# Shaping a minibinder for a DUF7053 domain-containing protein

How can a small helical protein cover a surface that mixes oily side chains with polar groups? This site on a DUF7053 domain-containing protein from Strophariaceae presents leucines, phenylalanines and prolines beside a short polar stretch of strand. Burying nonpolar surface pays only when the shapes fit, while burying a polar group costs it its hydrogen bonds to water.

Target sequence: MWPFFLTREVTITKRLATSKEEVLAVLRPDTVLRTNPILTSVVPDVADDAAGPAGEARWYTIVEKVPLVGRLDTSTSFRCQWTDVADGVDMEVFAGAGTRLTTRLRVTPVDGGEVEYSDHVTFQGLFLLMPFIVSRAERSHGILRDIVAEKSMKSSDT

Starting minibinder, 66 residues: NEKEELEADKAFFKAAAERQLRKLEKREADGTAEDPEVNRMKQEFAKRMLDIIDNDDEEFKRIFLN

Folding the sequences together gives this model.
Amino acid sequence: MWPFFLTREVTITKRLATSKEEVLAVLRPDTVLRTNPILTSVVPDVADDAAGPAGEARWYTIVEKVPLVGRLDTSTSFRCQWTDVADGVDMEVFAGAGTRLTTRLRVTPVDGGEVEYSDHVTFQGLFLLMPFIVSRAERSHGILRDIVAEKSMKSSDT
Amino acid sequence: NEKEELEADKAFFKAAAERQLRKLEKREADGTAEDPEVNRMKQEFAKRMLDIIDNDDEEFKRIFLN
């Protein structure tokens, strides 16, 4: 199956006029996943146990609204592993047809009291689906970046 | 309902596969495929996926909906 299964990488960066601490405070599932309008359901797989170690992965089952041809939409579900790390978040998405996305969100202070917000995604999937997988992720990650920018700068006290 | 959701999923994956098959066929016709043998293998794989989508709901679910 080697020629049928592709790997691709995309990195998008954005300068934000706020602090690393403000951005990290916004990078939470309740803030960036549950407020994303194309993610119609975000449900943790383990409902009751918050006793795990710091940095332990949390699993979510997510339903996304995906456009089809014309005005028809469909819903598809996938699982997302969310892991807090020192400078950001790691996410792992497992979707149908063997589709996997590995996301590294990173926040780095830069000159002038700003940060660089970096979104690095590695895509793995069938060649026939790859353009769609990438386009779909670019849409959802763009919304995520907009939420992060809006909320991290609005919560800043000046 | 479940039947409407299945048909919507099938339509989505069918459209994706048909689009890729048309691109691969065009590359063959234009002589622009980077590797003609791999291009042909990808065409046969896409046709096989289309056959599954059209004719075998249980196999479709196993491959695409996991």

All structures and outcomes here are computed, and none has been checked by experiment. Each mutant is compared with its parent, the best design so far. Replacements are always in the binder, and the target's residues are marked as such.

## Phe12 to Trp, Lys42 to Tyr

Phe12 in helix 1 rests on target Leu68 and Phe132, and Lys42 in helix 2 lies against target Phe4 and Phe127. What happens with Trp at 12 and Tyr at 42?

Prediction: The mutant ranks worse, and no reliable pose emerges. Either ring might crowd its neighbors, but their effects cannot be separated.

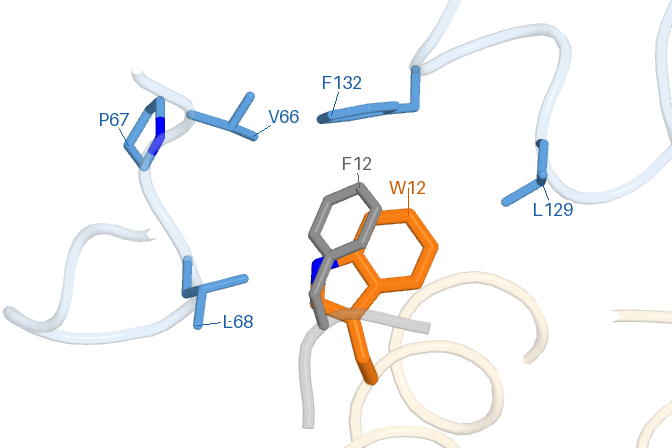
Phe12 to Trp near target Leu68 and Phe132, with the old side chain gray, the new one orange and target residues blue. The close-ups each come from a single predicted structure, whose polar contacts are dashed; only those that persist from model to model count as bonds in the text.

## Phe13 to Val, Lys42 to Ile

Phe13 in helix 1 touches target Leu129, while Lys42 meets target Phe4 and Phe127. How do Val at 13 and Ile at 42 fare?

Prediction: The calculation disfavors the pair and cannot place the binder with confidence. Both new residues branch close to the backbone, which may suit these helices poorly.

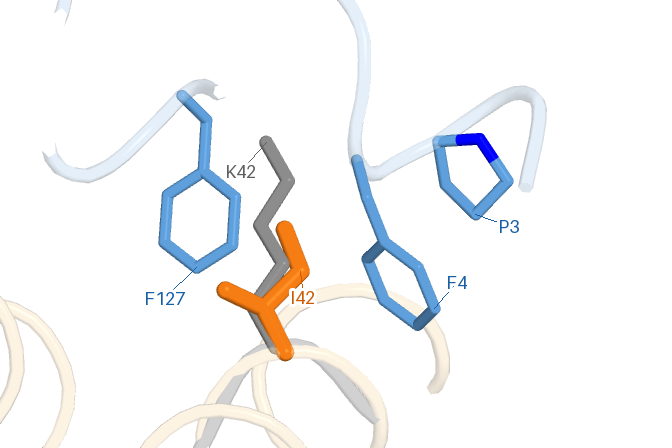
Lys42 to Ile, laid onto the parent's pose, beside target Pro3, Phe4 and Phe127.

## Gln20 to Glu

Gln20 in helix 1 contacts target Leu128 and Pro131. What follows when its amide becomes a negatively charged carboxylate?

Prediction: The replacement is tolerated, ranking about level with the parent, and is not kept. Glu20 retains only the contact with target Leu128, suggesting that the proline contact matters little.

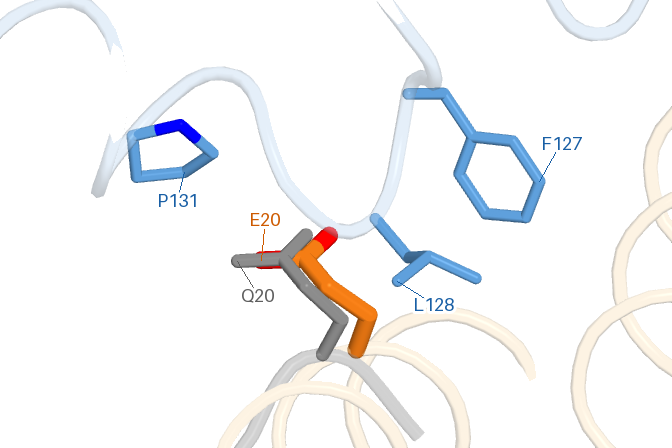
Gln20 to Glu with target Phe127, Leu128 and Pro131.

## Lys42 to Tyr, Phe45 to Leu

Lys42 shares target Phe4 and Phe127 with its helix 2 neighbor Phe45, which also reaches target Met1, Leu126 and Leu128. What if position 42 gains a ring as Tyr and position 45 loses one as Leu?

Prediction: This mutant underperforms in silico. Its placement is uncertain, so no contacts are available to explain the result.

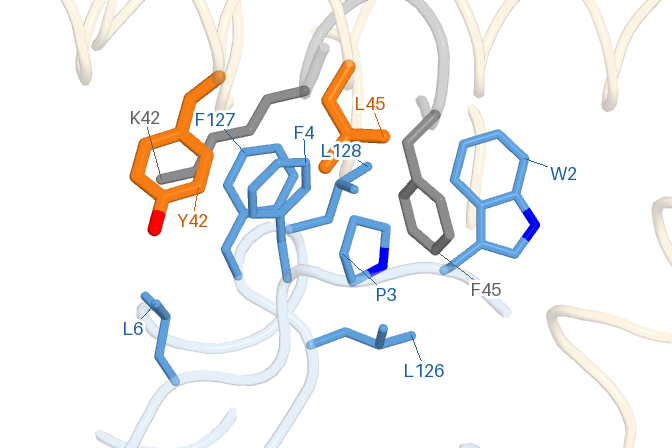
Phe45 to Leu and Lys42 to Tyr among target Phe4, Leu126, Phe127 and Leu128.

## Lys42 to Asn, Phe64 to Gln

Lys42 lies along target Phe4 and Phe127, whereas Phe64 in helix 3 only grazes target Gly96 and Ala97. How do two amides, Asn42 and Gln64, compare?

Prediction: They rank worse, without a dependable pose. Asn may be too short to cover the target's rings, or losing Phe64 may unsettle the binder's own fold.

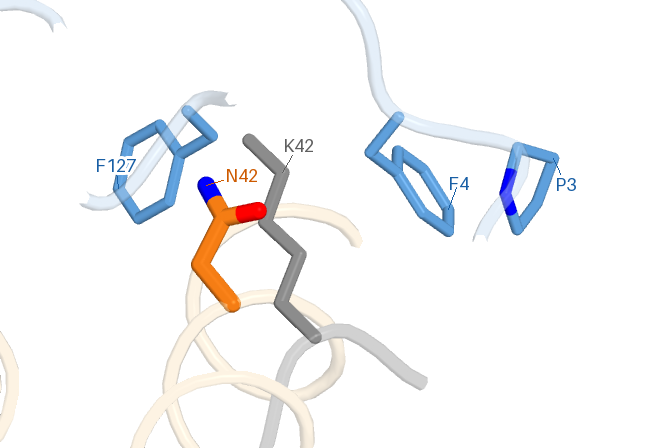
Lys42 to Asn near target Pro3, Phe4 and Phe127.

## Ala8 to Val, Asn66 to His

Ala8 in helix 1 brushes target Leu68, and the terminal Asn66 has no lasting partner on the target. What do Val8 and His66 change?

Prediction: The ranking is essentially unchanged, and the starting design remains the parent. Val8 meets target Leu68 and Leu72, and His66 meets target Gly96, so added contacts alone do not guarantee a gain.

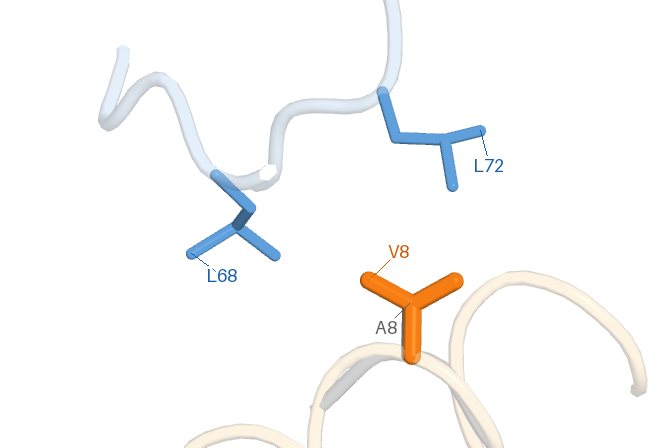
Ala8 to Val beside target Leu68 and Leu72, with the old binder laid onto the new pose.

## Phe12 to Leu, Ala16 to Leu

Phe12 sits against target Leu68 and Phe132. One helical turn along, Ala16 scarcely reaches target Leu128. What happens when both become Leu?

Prediction: The mutant ranks far better and becomes the parent. Leu12 keeps both partners and adds target Val66, Leu16 settles on target Leu129 and Phe132, and binder Ala17 now meets target Leu128. Two leucines probably follow this nonpolar surface more closely than a ring and a methyl group do.

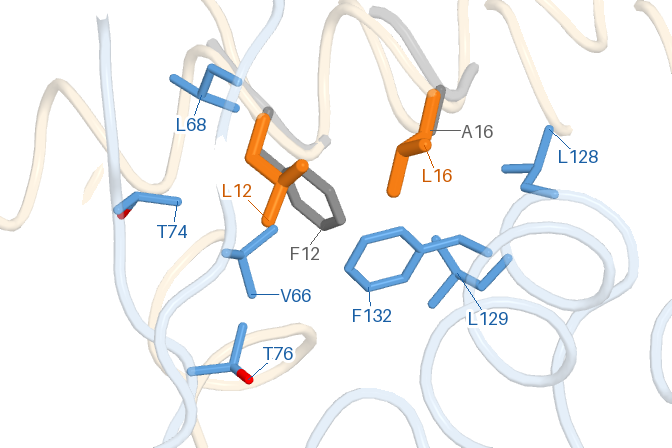
Phe12 to Leu and Ala16 to Leu facing target Val66, Leu68, Leu129 and Phe132.

## Phe13 to Val, Phe45 to His

Phe13 touches target Leu129, and Phe45 now spans target Trp2, Phe4, Leu126, Phe127 and Leu128. What is the effect of a smaller Val13 and a more polar His45?

Prediction: The pair is strongly disfavored. Val13 has no steady target partner, and His45 trades target Leu126 for Pro3. The binder shifts, losing hydrogen bonds from Asp9 to target Thr74 and between the backbones of Ile63 and target Ala97. One or both phenylalanines may hold it in register.

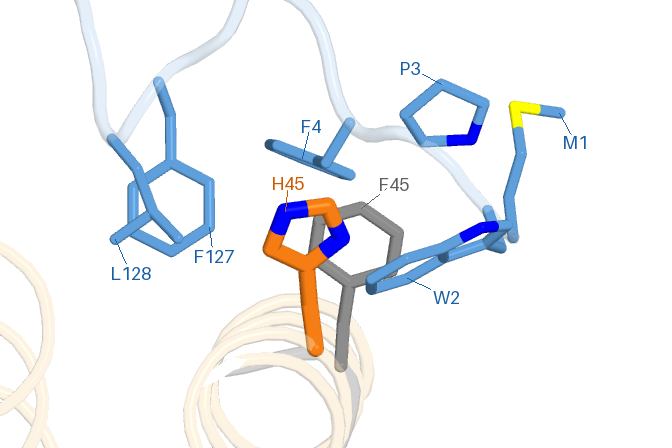
Phe45 to His near target Trp2, Pro3, Phe4 and Phe127, with the old binder laid onto the new pose.

## Met49 to Phe

Met49 in helix 2 leans on target Leu128. How does a rigid Phe ring compare with this flexible chain?

Prediction: It ranks worse. Phe49 still touches target Leu128, but the hydrogen bonds to target Thr74 and Ala97 disappear. The extra bulk may disturb the fit elsewhere along the interface.

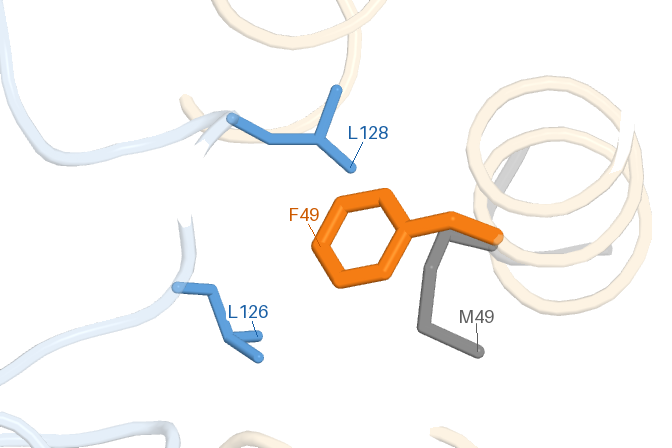
Met49 to Phe beside target Leu126 and Leu128.

## Leu12 to Phe, Leu24 to Lys

Leu12 contacts target Val66, Leu68 and Phe132, while Leu24, farther along helix 1, covers target Phe127. What comes of restoring Phe12 alongside Lys24?

Prediction: The mutant underperforms by a wide margin. Both positions keep their partners, but Leu16 loses target Leu129. The ring may displace helix 1, or the lysine's charge may be costly beside nonpolar surface.

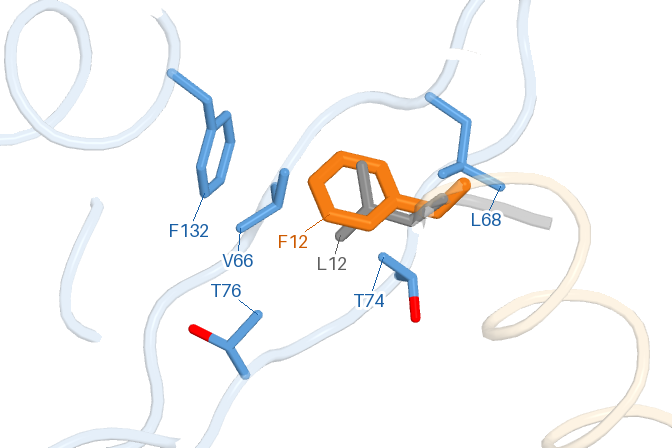
Leu12 to Phe among target Val66, Leu68 and Phe132.

## Leu12 to Ile, Leu24 to Asp, Lys42 to Arg

Leu12 faces target Val66, Leu68 and Phe132. Leu24 and Lys42 share target Phe127, with Lys42 also on target Phe4. How do Ile12, Asp24 and Arg42 perform together?

Prediction: They rank far worse, and no trustworthy pose results. Altered branching at 12 or a carboxylate beside target Phe127 could be responsible, but no single replacement can be blamed.

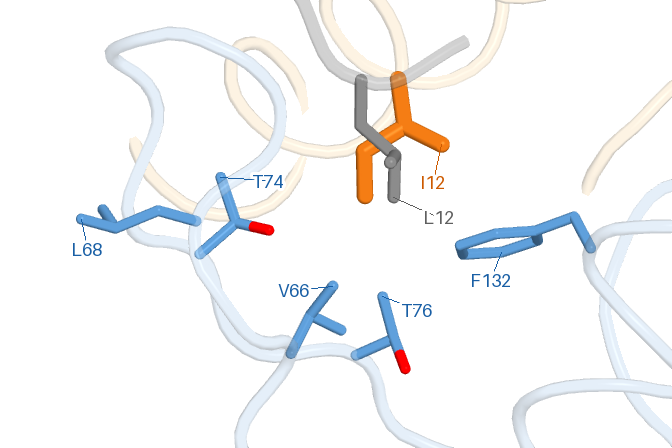
Leu12 to Ile with target Val66, Leu68 and Phe132.

## Asp9 to Ser

Asp9 in helix 1 forms a hydrogen bond with target Thr74. What happens with the shorter, neutral Ser?

Prediction: The mutant outperforms its parent in silico, and Ser9 is carried forward. It only skims target Thr74, so the contacts do not explain the gain. Possibly the hydrogen bond did not repay the cost of stripping water from a charged group.

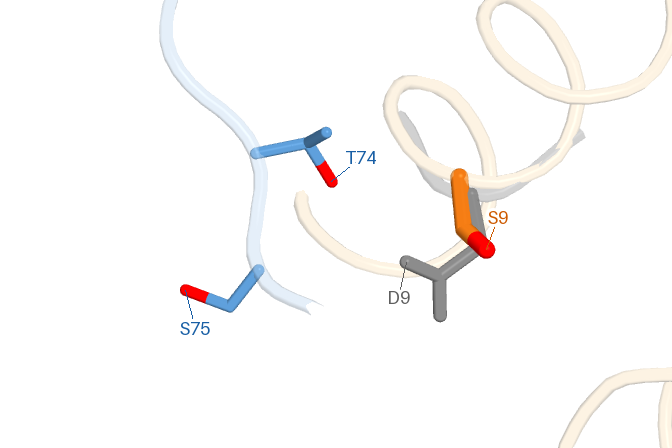
Asp9 to Ser next to target Thr74 and Ser75.

## Phe45 to Leu

Phe45 bridges target Trp2 and Phe4 on one side and target Leu126, Phe127 and Leu128 on the other. How does Leu, also nonpolar, fare as the sole replacement?

Prediction: It is severely damaging in the calculation, which finds no convincing pose. Oiliness alone seems insufficient, and the broad, flat ring is probably needed to span both target segments.

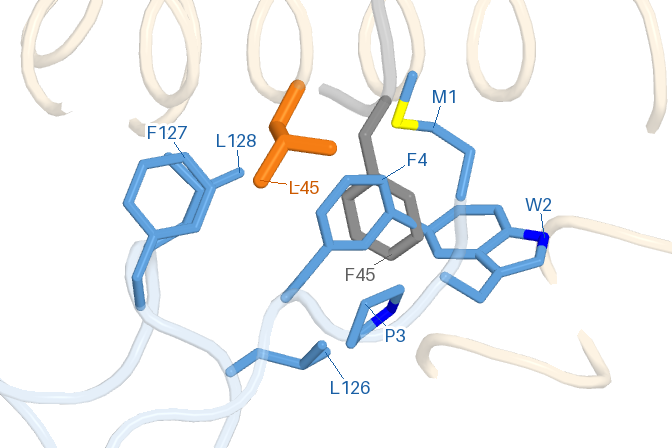
Phe45 to Leu amid target Trp2, Phe4, Leu126, Phe127 and Leu128.

## Leu16 to Glu, Leu24 to Met

Leu16 rests on target Leu129 and Phe132, and Leu24 on target Phe127. What do a charged Glu16 and a flexible Met24 bring?

Prediction: The mutant ranks far worse. Met24 keeps its partner, while Glu16 exchanges target Leu129 for Pro131. Phe13 gains target Phe132 and Phe64 gains target Leu129, but Leu12 loses target Thr74 and Ile63 loses its backbone hydrogen bond. Charge on an oily patch is the likelier cause, though it is not tested alone.

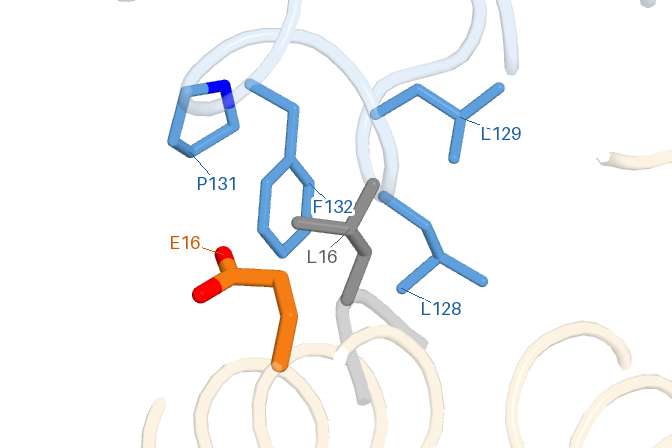
Leu16 to Glu near target Leu129, Pro131 and Phe132.

## Ala8 to Leu, Met41 to Leu, Lys42 to Arg

Ala8 lightly touches target Leu68, Asp73 and Thr74. In helix 2, Met41 meets target Phe4, and Lys42 meets target Phe4 and Phe127. How do Leu8, Leu41 and Arg42 compare?

Prediction: The calculation favors the trio, which enters the parent. Leu8 lies against target Leu68, and Leu41 keeps target Phe4. Arg42 retains both rings and hydrogen bonds to the backbone of target Pro3, a residue that binder Val38 now contacts too. Added packing and arginine's reach may both contribute.

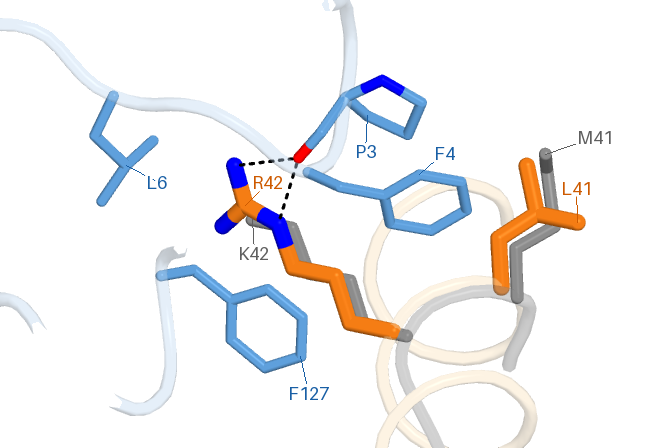
Lys42 to Arg and Met41 to Leu beside target Pro3, Phe4 and Phe127.

## Leu12 to Val

In this parent, Leu12 reaches target Val66, Leu68, Thr74 and Phe132. What difference does Val, one carbon smaller, make?

Prediction: It ranks far worse. Val12 holds only target Leu68 and Phe132, and Met49 loses target Leu128. Valine appears too short for this spot, and its branching may also strain the helix.

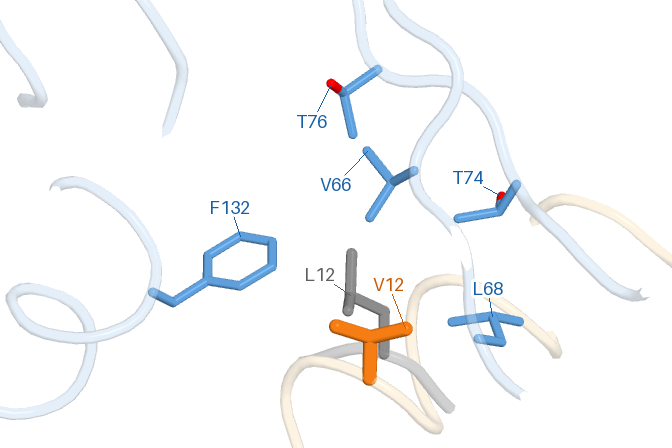
Leu12 to Val among target Val66, Leu68, Thr74 and Phe132.

## Leu41 to Ala, Arg42 to Leu

Leu41 covers target Phe4, while Arg42 touches target Phe4 and Phe127 and bonds to the target's Pro3 backbone. What results from Ala41 with Leu42?

Prediction: The pair is heavily disfavored. Ala41 hardly reaches target Phe4, and Leu42 keeps both rings but cannot make the hydrogen bond. Either loss could account for the drop.

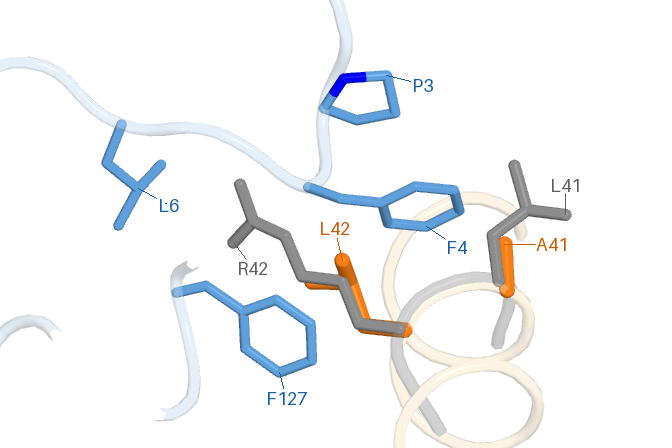
Arg42 to Leu and Leu41 to Ala with target Pro3, Phe4 and Phe127.

## Ser9 to Ala, Leu16 to Ala

Ser9 grazes target Thr74 and Ser75, and Leu16 sits on target Leu129 and Phe132. What if both become Ala?

Prediction: This mutant underperforms in silico. Ala9 still brushes target Thr74, while Ala16 makes only glancing contact with target Leu128, Leu129 and Phe132. Lost packing at 16 is the more plausible explanation.

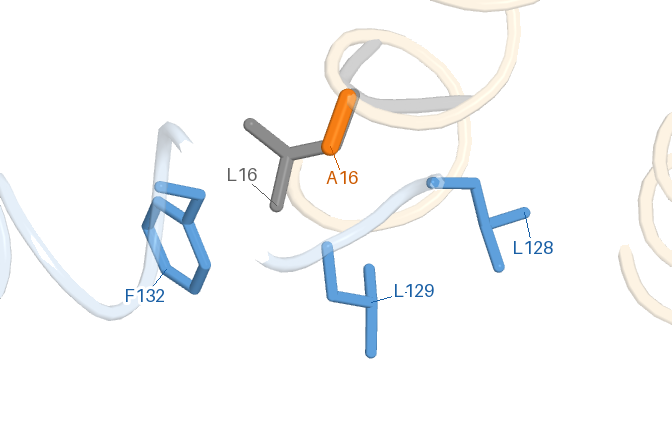
Leu16 to Ala facing target Leu128, Leu129 and Phe132.

## Ser9 to Gln, Leu12 to Ala, Arg42 to Tyr

Ser9 skims target Thr74 and Ser75, Leu12 contacts target Val66, Leu68, Thr74 and Phe132, and Arg42 engages target Pro3, Phe4 and Phe127. Where do Gln9, Ala12 and Tyr42 leave the design?

Prediction: It ranks far worse. Gln9 meets target Thr74 and hydrogen bonds to the target's Ser75 backbone, and binder Glu5 bonds to target Thr74. Tyr42 keeps the backbone bond but loses target Phe4, Val38 loses target Pro3, and Ala12 retains only target Leu68. The new hydrogen bonds apparently cannot offset the lost packing.

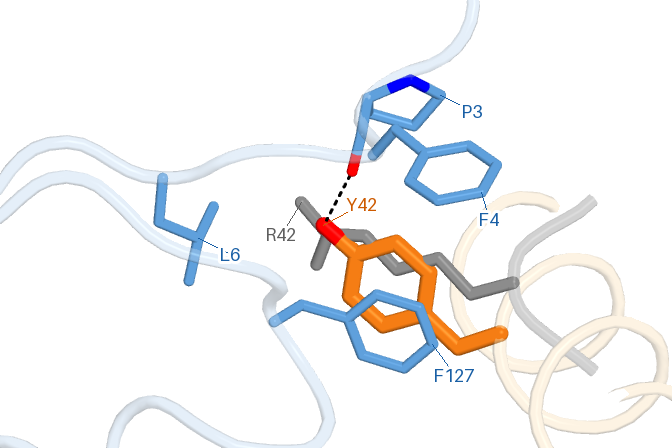
Arg42 to Tyr near target Pro3, Phe4 and Phe127.

## The resulting design

The best design carries Ala8 to Leu, Asp9 to Ser, Phe12 to Leu, Ala16 to Leu, Met41 to Leu and Lys42 to Arg. It ranks far better than the start, and its interface is predicted with confidence.

Final sequence: NEKEELELSKALFKALAERQLRKLEKREADGTAEDPEVNRLRQEFAKRMLDIIDNDDEEFKRIFLN

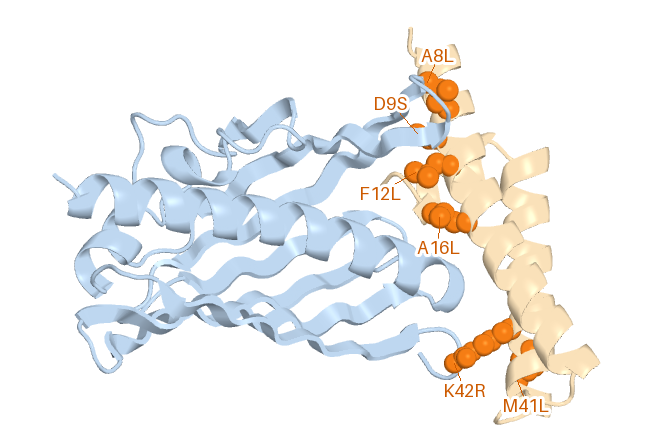
The whole final complex, with the target pale blue, the binder pale orange and side chains that differ from the start as orange spheres.

## What this target wants from a binder

The predictions favor closely fitted nonpolar side chains on helices 1 and 2. The clearest evidence, from single replacements, is for Leu12 against target Val66, Leu68, Thr74 and Phe132, and for Phe45 between target Phe4 and the target stretch from Leu126 to Leu128. At 49, flexible Met is preferred to Phe against target Leu128.

Combined replacements give less direct support for Leu16 on target Leu129 and Phe132, Phe13 on target Leu129, Leu24 on target Phe127, Leu8 on target Leu68 and Leu41 on target Phe4. Position 42 seems to suit Arg, which can lie along aromatic rings while donating a hydrogen bond to the target's Pro3 backbone. Small, neutral Ser is favored over Asp at 9, and the best design keeps the backbone bond between Ile63 and target Ala97.

The calculations argue against shrinking positions 12, 16 or 45, putting a ring at 12 or 49, and giving up packing for extra hydrogen bonds. Charges at 16 and 24 also look unfavorable, though they appear only alongside other replacements.